Target, a type II toxin-antitoxin system RelE/ParE family toxin from Cyanophyceae: MKYVFHPEALTEYAEAVQYYTGQRVEIAQAFINAIEDTVYRIRESPTRYAVIDDDVRRCMARKFPYGILYTIEQDYILILAVMHCSREPGYWKSRK

Starting design, a 71-residue minibinder: PPPPREEKIELLAKLARLLYYIFFNSRYQEERLRRRTGRDADSFTARIERIIRILAATIIEVLRQLEREPP

Predicted starting complex, target first:
């Protein structure tokens, strides 16, 4: 199934990659791999992960404190957020 | 121990692929989001430009590290 990132989700992803690159390059690489794995798992079984609010679902990244929030649209998956677990619940609702 | 040079090159490749994704998917994203954010069409472009600046700054940082590490 195709997927698209919301621009604000891409911003969060890019900011996280920049953050981890500033710490250690191998951590940044592991983070990208973890996000790619999480997107792969969502694309493989879009309905497997629990609905957390309305029609929004969350799949947790492995080894990093991030969740990917997404919706299943008619012919694609919309990634609404690359959300750090410390963020305020529901901040992403305007992106729907 | 410091990361090997190969991991920095691999990160650069992943960053380049992410930039490629942004450039080629931005038209699809713009059409998808335009109907929901009518007066925010200019903000969509501004957000894409910001993302590109973030990734470019990250690429430059990795390149600077590689310059300090001869092959």
């Amino acid at each position: 199934m195709k997927y698209v990132f919301h621009p604000e989700a891409l911003t969060e992803y890019a900011e996280a990659v920049q953050y981890y690159t500033g710490q250690r390059v191998e951590i940044a690489q592991a983070f990208i791999n973890a996000i790619e794995d999480t997107v792969y798992r969502i694309r493989e079984s879009p309905t497997r992960y629990a609905v957390i609010d309305d029609d929004v679902r969350r799949c947790m990244a492995r080894k990093f404190p991030y969740g990917i929030l997404y919706t299943i649209e008619q012919d694609y998956i919309l990634i609404l957020a690359v959300m750090h677990c410390s963020r305020e619940p529901g901040y992403w609702k305007s992106r729907k | 121990p410091p990361p090997p040079r190969e991991e920095k090159i691999e990160l650069l490749a992943k960053l380049a692929r992410l930039l490629y994704y942004i450039f080629f998917n931005s038209r699809y994203q713009e059409e998808r989001l335009r109907r929901r954010t009518g007066r925010d069409a200019d903000s969509f472009t501004a957000r894409i430009e910001r993302i590109i600046r973030i990734l470019a700054a990250t690429i430059i940082e990795v390149l600077r590290q590689l310059e300090r590490e001869p092959p």

The binder's two helices cover the target's early strand around Val4 and Phe5, the helices spanning Pro7 to Glu36, and a patch near Glu73 and Tyr76. All structures and binding outcomes here come from computation, not experiment. Each design adds substitutions to the best binder so far, called the parent.

## Design 1

What does L18V/Y21A/Q65V do? Binder Leu18 rests on target Tyr13. Binder Tyr21 contacts target Phe5 and Leu10 and hydrogen-bonds to the Phe5 backbone, while binder Gln65 only grazes the target.

Prediction: Severely damaging, with no reliable placement of the binder. Shrinking two contacting side chains may leave the interface underfilled.

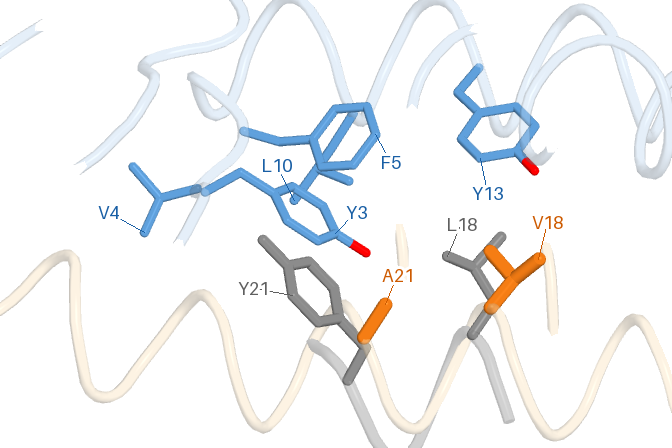
Y21A and L18V near target Phe5, Leu10 and Tyr13, with old side chains gray, new ones orange and target residues blue. Here and below, any dashes link polar atoms that lie close in one sampled model; only those that persist from model to model count as bonds in the text.

## Design 2

How does P1I/K14R/R32K fare? In the binder, Pro1 has no steady partner and Arg32 lies against target Tyr76. Binder Lys14 touches target Gln29 and Ile32, hydrogen-bonds to Asn33 and pairs with Glu36.

Prediction: It comes out far behind, and its position is uncertain. Every charge is preserved, so side-chain shape may matter.

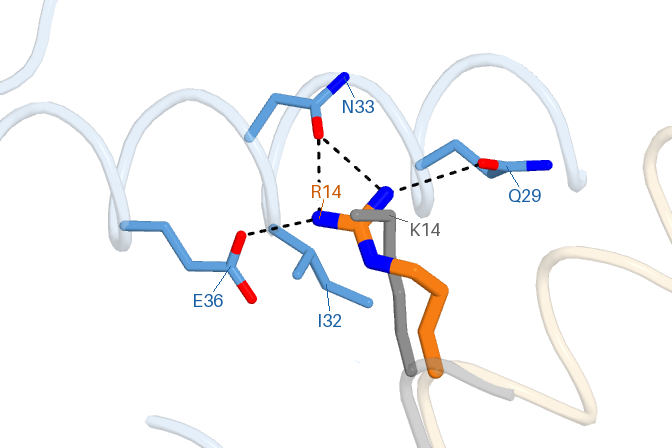
K14R beside target Gln29, Ile32, Asn33 and Glu36.

## Design 3

What follows from Y28W/R47E/E61F? Binder Tyr28 contacts target Val4, binder Arg47 touches target Pro7 and pairs with Glu8, and binder Glu61 brushes target Thr21.

Prediction: It outperforms in silico and becomes the parent. Trp28 meets target Lys2. Glu47 gives up the salt bridge but hydrogen-bonds to target Thr11, and Phe61 covers target Thr21 and Gly22. Glycine leaves room for a ring, which may help, though no substitution is tested alone.

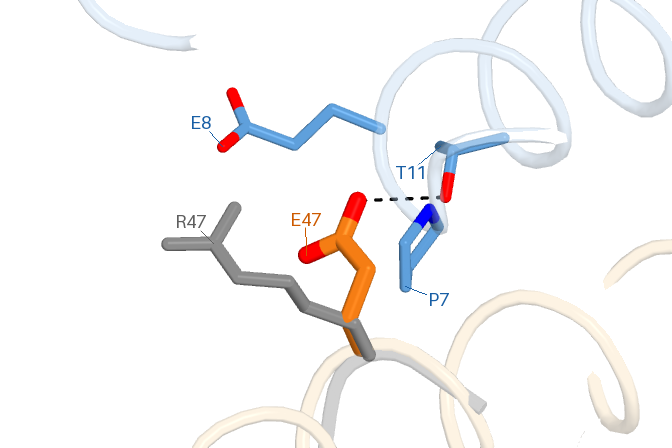
R47E with target Pro7, Glu8 and Thr11.

## Design 4

What about Y21W/I22W/Q29Y/I54L? Binder Tyr21 holds the target's Phe5 region, binder Ile22 touches target Leu10, and binder Gln29 meets target Val4. Binder Ile54 spans target Ala14, Glu15 and Gln18.

Prediction: It underperforms. Trp22 reaches target Tyr13 and Ala14, and Tyr29 hydrogen-bonds to target His6, but Trp21 loses steady contact and Leu54 leaves target Gln18. Contacts elsewhere shift too, suggesting that the combined bulk reseats the binder.

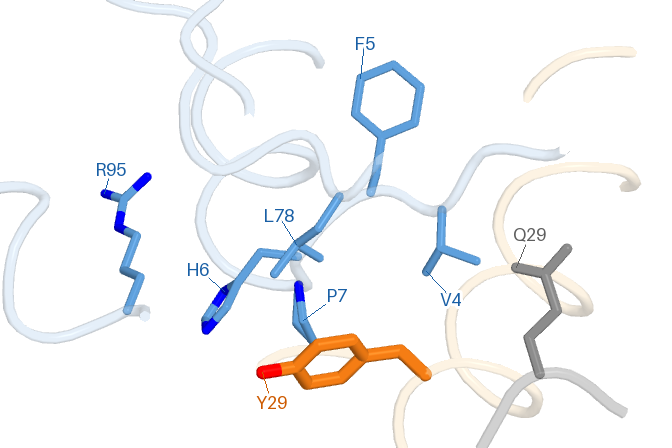
Q29Y near target Val4, His6, Pro7 and Leu78, with the old binder overlaid on the new pose.

## Design 5

Where does L11R/I54V/L55V lead? Binder Leu11 nestles among target Thr21, Val25, Ala28 and Gln29, while binder Ile54 and Leu55 share target Ala14.

Prediction: It strongly destabilizes the modelled complex, leaving no dependable pose. A charge on a largely nonpolar patch could be responsible, as could the shorter valines.

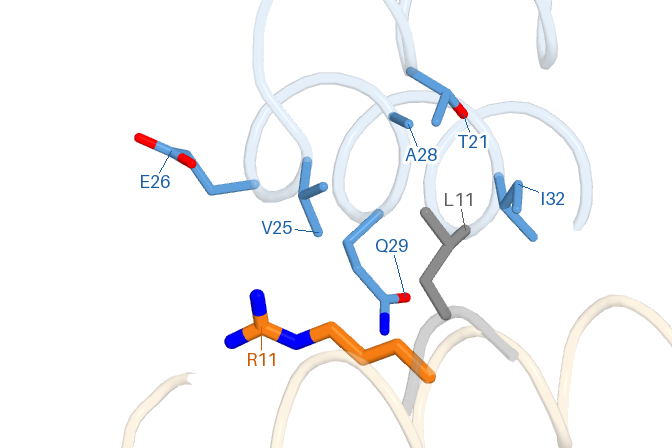
L11R placed on the earlier pose, near target Val25, Ala28 and Gln29.

## Design 6

What happens with A13G/I22V/Q29I/D40K? Binder Ala13 and Asp40 lack steady partners, while binder Ile22 and Gln29 touch target Leu10 and Val4, respectively.

Prediction: Advantageous, so all four substitutions carry forward. Ile29 contacts target Pro7 as well as Val4, plausibly a good nonpolar match. That may offset Val22's fainter contact and the loss of the binder's links to target Lys2 and Glu8.

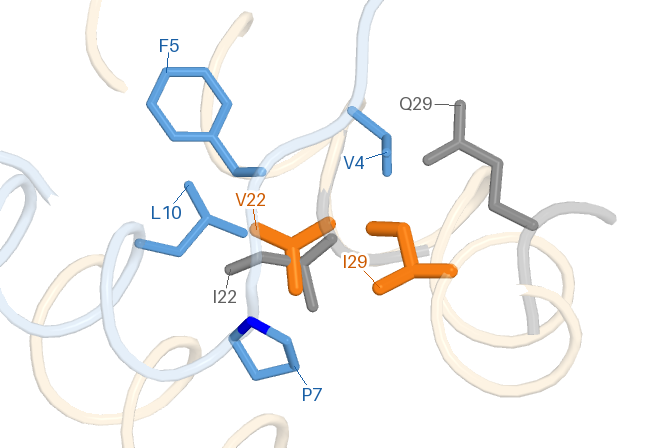
Q29I and I22V near target Val4, Pro7 and Leu10, with the old binder overlaid on the new pose.

## Design 7

How does K14I/R36W/I54Q compare? Binder Lys14 touches target Ile32 and hydrogen-bonds to Asn33. Binder Arg36 pairs with target Glu73 beside Leu78 and Lys96, and binder Ile54 covers target Ala14, Glu15 and Gln18.

Prediction: Far behind, with no trustworthy pose. Isoleucine and tryptophan cannot reproduce those polar bonds, and glutamine replaces a hydrophobic contact; any of these could contribute.

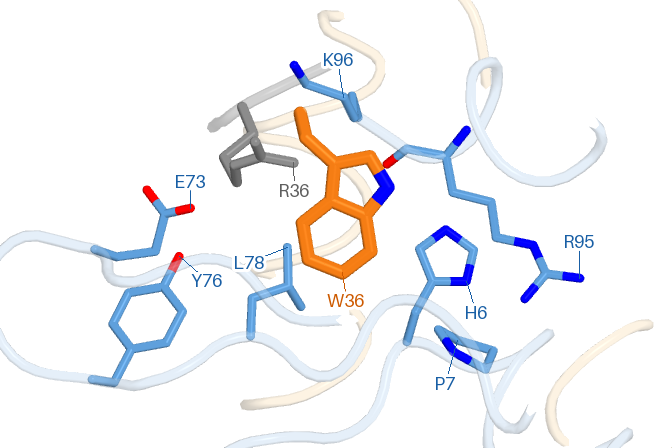
R36W near target Glu73, Leu78 and Lys96.

## Design 8

What is the effect of E10R/L11F/R32E? Binder Glu10 skims target Gln29, and binder Leu11 contacts target Val25, Ala28 and Gln29. Binder Arg32 pairs with target Asp75 and touches Tyr76, close to the like-charged Lys2.

Prediction: Tolerated, without displacing the parent. Arg10 stays peripheral, and Phe11 extends to target Thr21 and Ile32. Glu32 hydrogen-bonds to target Tyr76, perhaps compensating for the lost salt bridge.

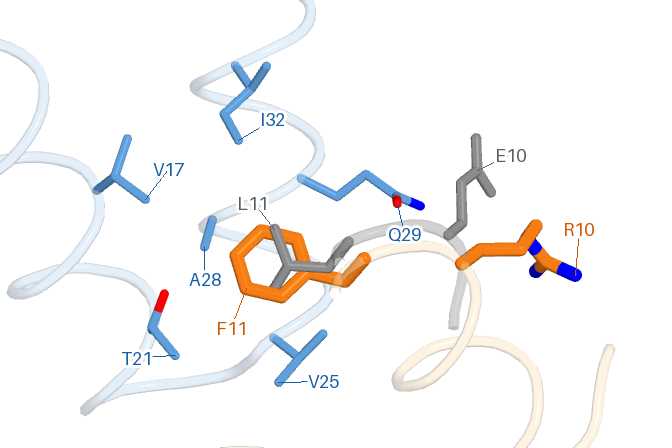
L11F and E10R by target Thr21, Val25, Gln29 and Ile32.

## Design 9

What comes of L18I/I29V/L33M? Binder Leu18 touches target Tyr13, binder Ile29 meets target Val4 and Pro7, and binder Leu33 contacts target His6, Pro7 and Leu78.

Prediction: About even, so the parent stays. Ile18 adds target Ile32, Val29 keeps its partners, and Met33 retains only target His6. Gains and losses among these similar side chains may cancel.

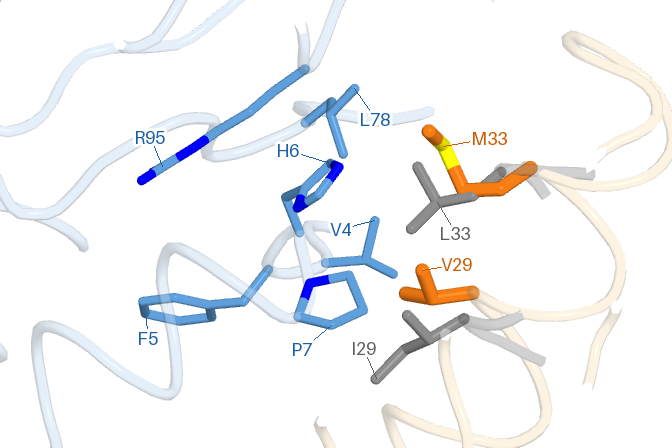
L33M and I29V near target Val4, His6, Pro7 and Leu78.

## Design 10

What does E7M/V22A/I51L bring? Binder Glu7 sits near the like-charged target Glu26, binder Val22 grazes target Leu10, and binder Ile51 covers target Pro7, Leu10 and Thr11.

Prediction: No clear change, and nothing is carried forward. Met7 rests on target Glu26, Ala22 remains marginal, and Leu51 keeps only target Leu10. Relieved repulsion may balance reduced packing.

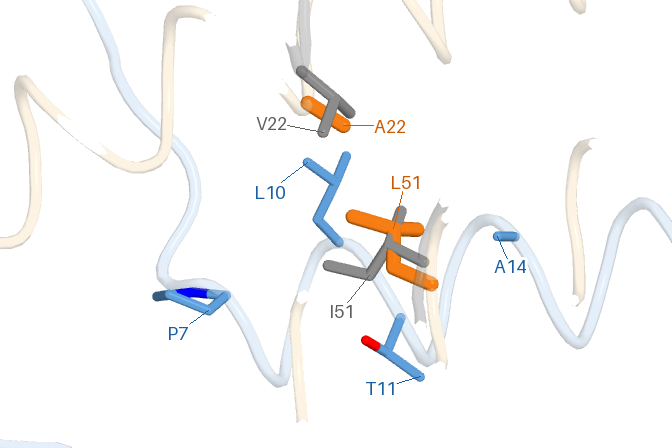
I51L and V22A near target Pro7, Leu10 and Thr11.

## Design 11

How does K40P/E47R/L55R turn out? Binder Lys40 has no steady partner, binder Glu47 hydrogen-bonds to target Thr11, and binder Leu55 sits on target Ala14.

Prediction: Heavily damaging, with the binding position unresolved. Arg47 was accommodated in the starting design, so a charge against target Ala14 or a proline-stiffened binder loop seems the likelier cause.

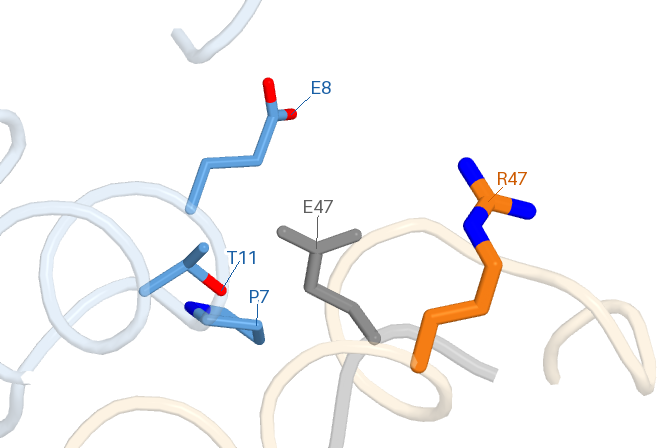
E47R placed on the earlier pose, near target Pro7, Glu8 and Thr11.

## Design 12

And P1S/L33Y/E47I/F61R? Binder Pro1 brushes target Arg24, and binder Leu33 touches target His6, Pro7 and Leu78. Binder Glu47 bonds to target Thr11, while binder Phe61 covers target Thr21 and Gly22.

Prediction: Level with the parent, which remains. Ser1 has no steady contact, Tyr33 and Ile47 still touch target Pro7, and Arg61 keeps the ring's partners. Neither the bond to target Thr11 nor an aromatic at binder position 61 appears essential.

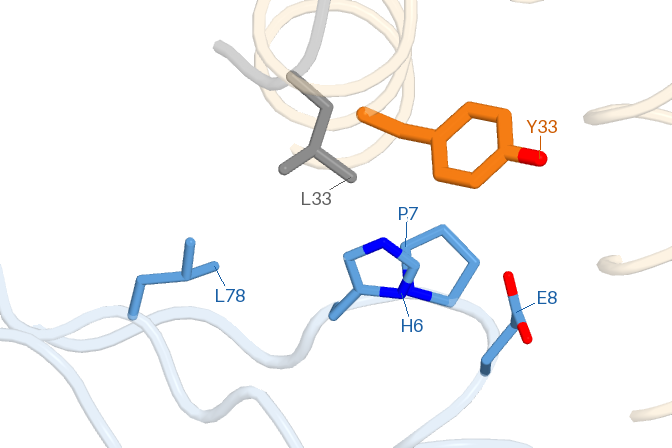
L33Y beside target His6, Pro7 and Leu78.

## Design 13

What results from K14I/R32M/R36L? Binder Lys14 hydrogen-bonds to target Asn33, while binder Arg32 and Arg36 pair with target Asp75 and Glu73, respectively.

Prediction: It underperforms badly and finds no convincing pose. Design 8 coped without Arg32, which points toward positions 14 and 36. Both also changed in design 7, so their effects remain entangled.

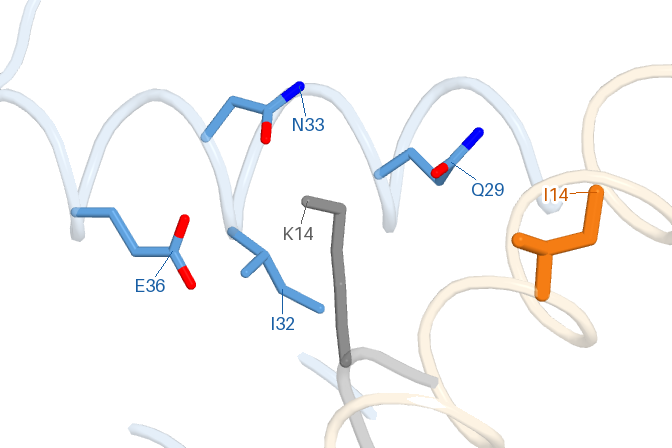
K14I placed on the earlier pose, near target Ile32, Asn33 and Glu36.

## Design 14

Where does E7Q/K14T/I51V land? Binder Glu7 neighbors target Glu26, binder Lys14 meets target Ile32 and Asn33, and binder Ile51 contacts target Pro7, Leu10 and Thr11.

Prediction: It comes out ahead and is the new parent. Gln7 removes a like-charge pairing, Thr14 hydrogen-bonds to target Gln29 while touching Ile32, and Val51 keeps target Leu10 and Thr11. Binder Arg17 now pairs with target Glu36, and binder Leu18 reaches target Ile32. A compact polar residue at 14 may let its neighbors settle in, though the credit cannot be separated.

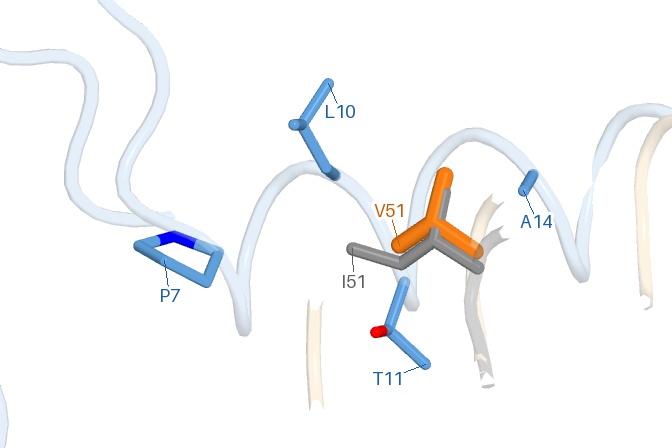
I51V with target Pro7, Leu10 and Thr11.

## Design 15

What does Y21W/V22A/L55Y change? Binder Tyr21, Val22 and Leu55 contact target Phe5, Leu10 and Ala14, respectively.

Prediction: Tolerated, but not adopted. Trp21 disengages and Ala22 hardly reaches the target, while Tyr55 adds target Val17, possibly making up the difference. Trp21 alone therefore seems insufficient to explain design 4.

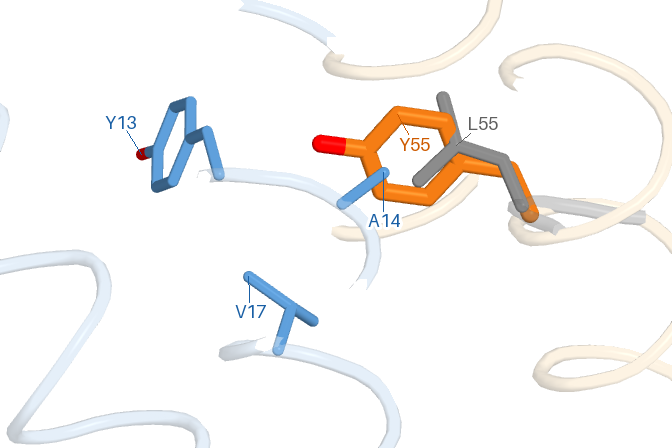
L55Y near target Tyr13, Ala14 and Val17.

## Design 16

How about E10R/R64D/E69L? Binder Glu10 lies against target Gln29; binder Arg64 and Glu69 have no lasting contacts.

Prediction: Essentially unchanged, and the parent stands. Arg10 still touches target Gln29 and the other two remain unengaged, suggesting that charge matters little at these positions.

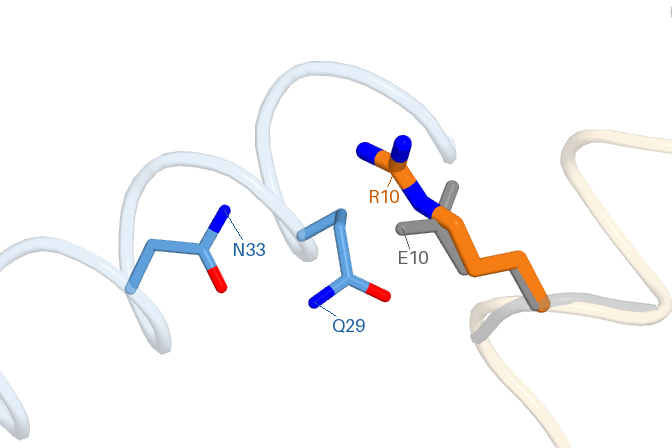
E10R near target Gln29 and Asn33.

## Design 17

What is the outcome of L11R/T14I/L33M? Binder Leu11 contacts target Thr21, Val25 and Ala28, binder Thr14 hydrogen-bonds to target Gln29, and binder Leu33 touches target His6, Pro7 and Leu78.

Prediction: It sharply destabilizes the modelled complex, and no pose is credible. Met33 was tolerated in design 9, whereas Arg11 and Ile14 appear only in large losses. A misplaced charge, a missing hydrogen bond or both may be responsible.

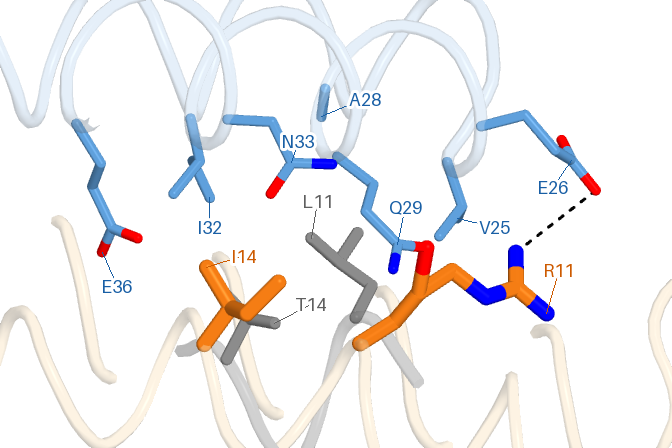
L11R and T14I placed on the earlier pose, near target Val25, Gln29 and Ile32.

## What the predictions favor

Design 14, which includes the substitutions from designs 3 and 6, is the overall best, with a confidently modelled interface and far better predicted binding than the start.

Final sequence: PPPPREQKIELLGTLARLLYYVFFNSRWIEERLRRRTGRKADSFTAEIERVIRILAATIIFVLRQLEREPP

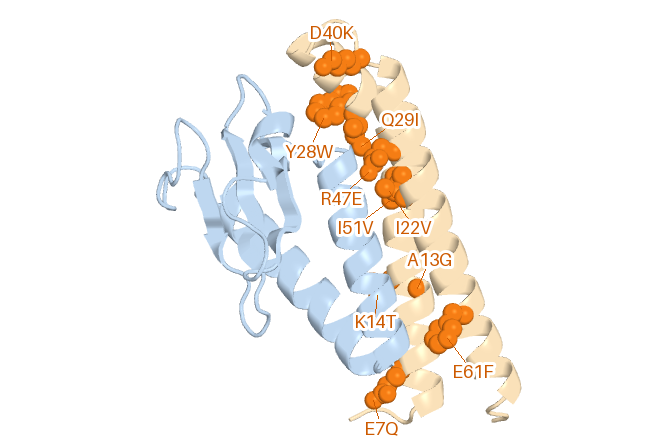
The final complex, with the target pale blue, the binder pale orange and side chains changed from the start as orange spheres.

The predictions favor hydrophobic coverage: binder Leu11 or Phe11 against target Val25 and Ala28, Leu18 or Ile18 against target Tyr13 and Ile32, and Ile29 or Val29 against target Val4 and Pro7. The second helix covers target Leu10 and Ala14 with nonpolar residues at 51, 54 and 55, the last also accepting tyrosine.

They also favor polar partners nearby: binder Thr14 for target Gln29, and binder Arg17, Arg36 and Arg50 for target Glu36, Glu73 and Glu15. Binder positions 10, 32, 47 and 61 are more permissive.

The choices to avoid, all inferred from combined substitutions, are arginine at binder positions 11 or 55, isoleucine or arginine at 14, hydrophobic replacements for Arg36, shrinking 18 and 21 together, and crowding large rings into 21, 22 and 29 at once.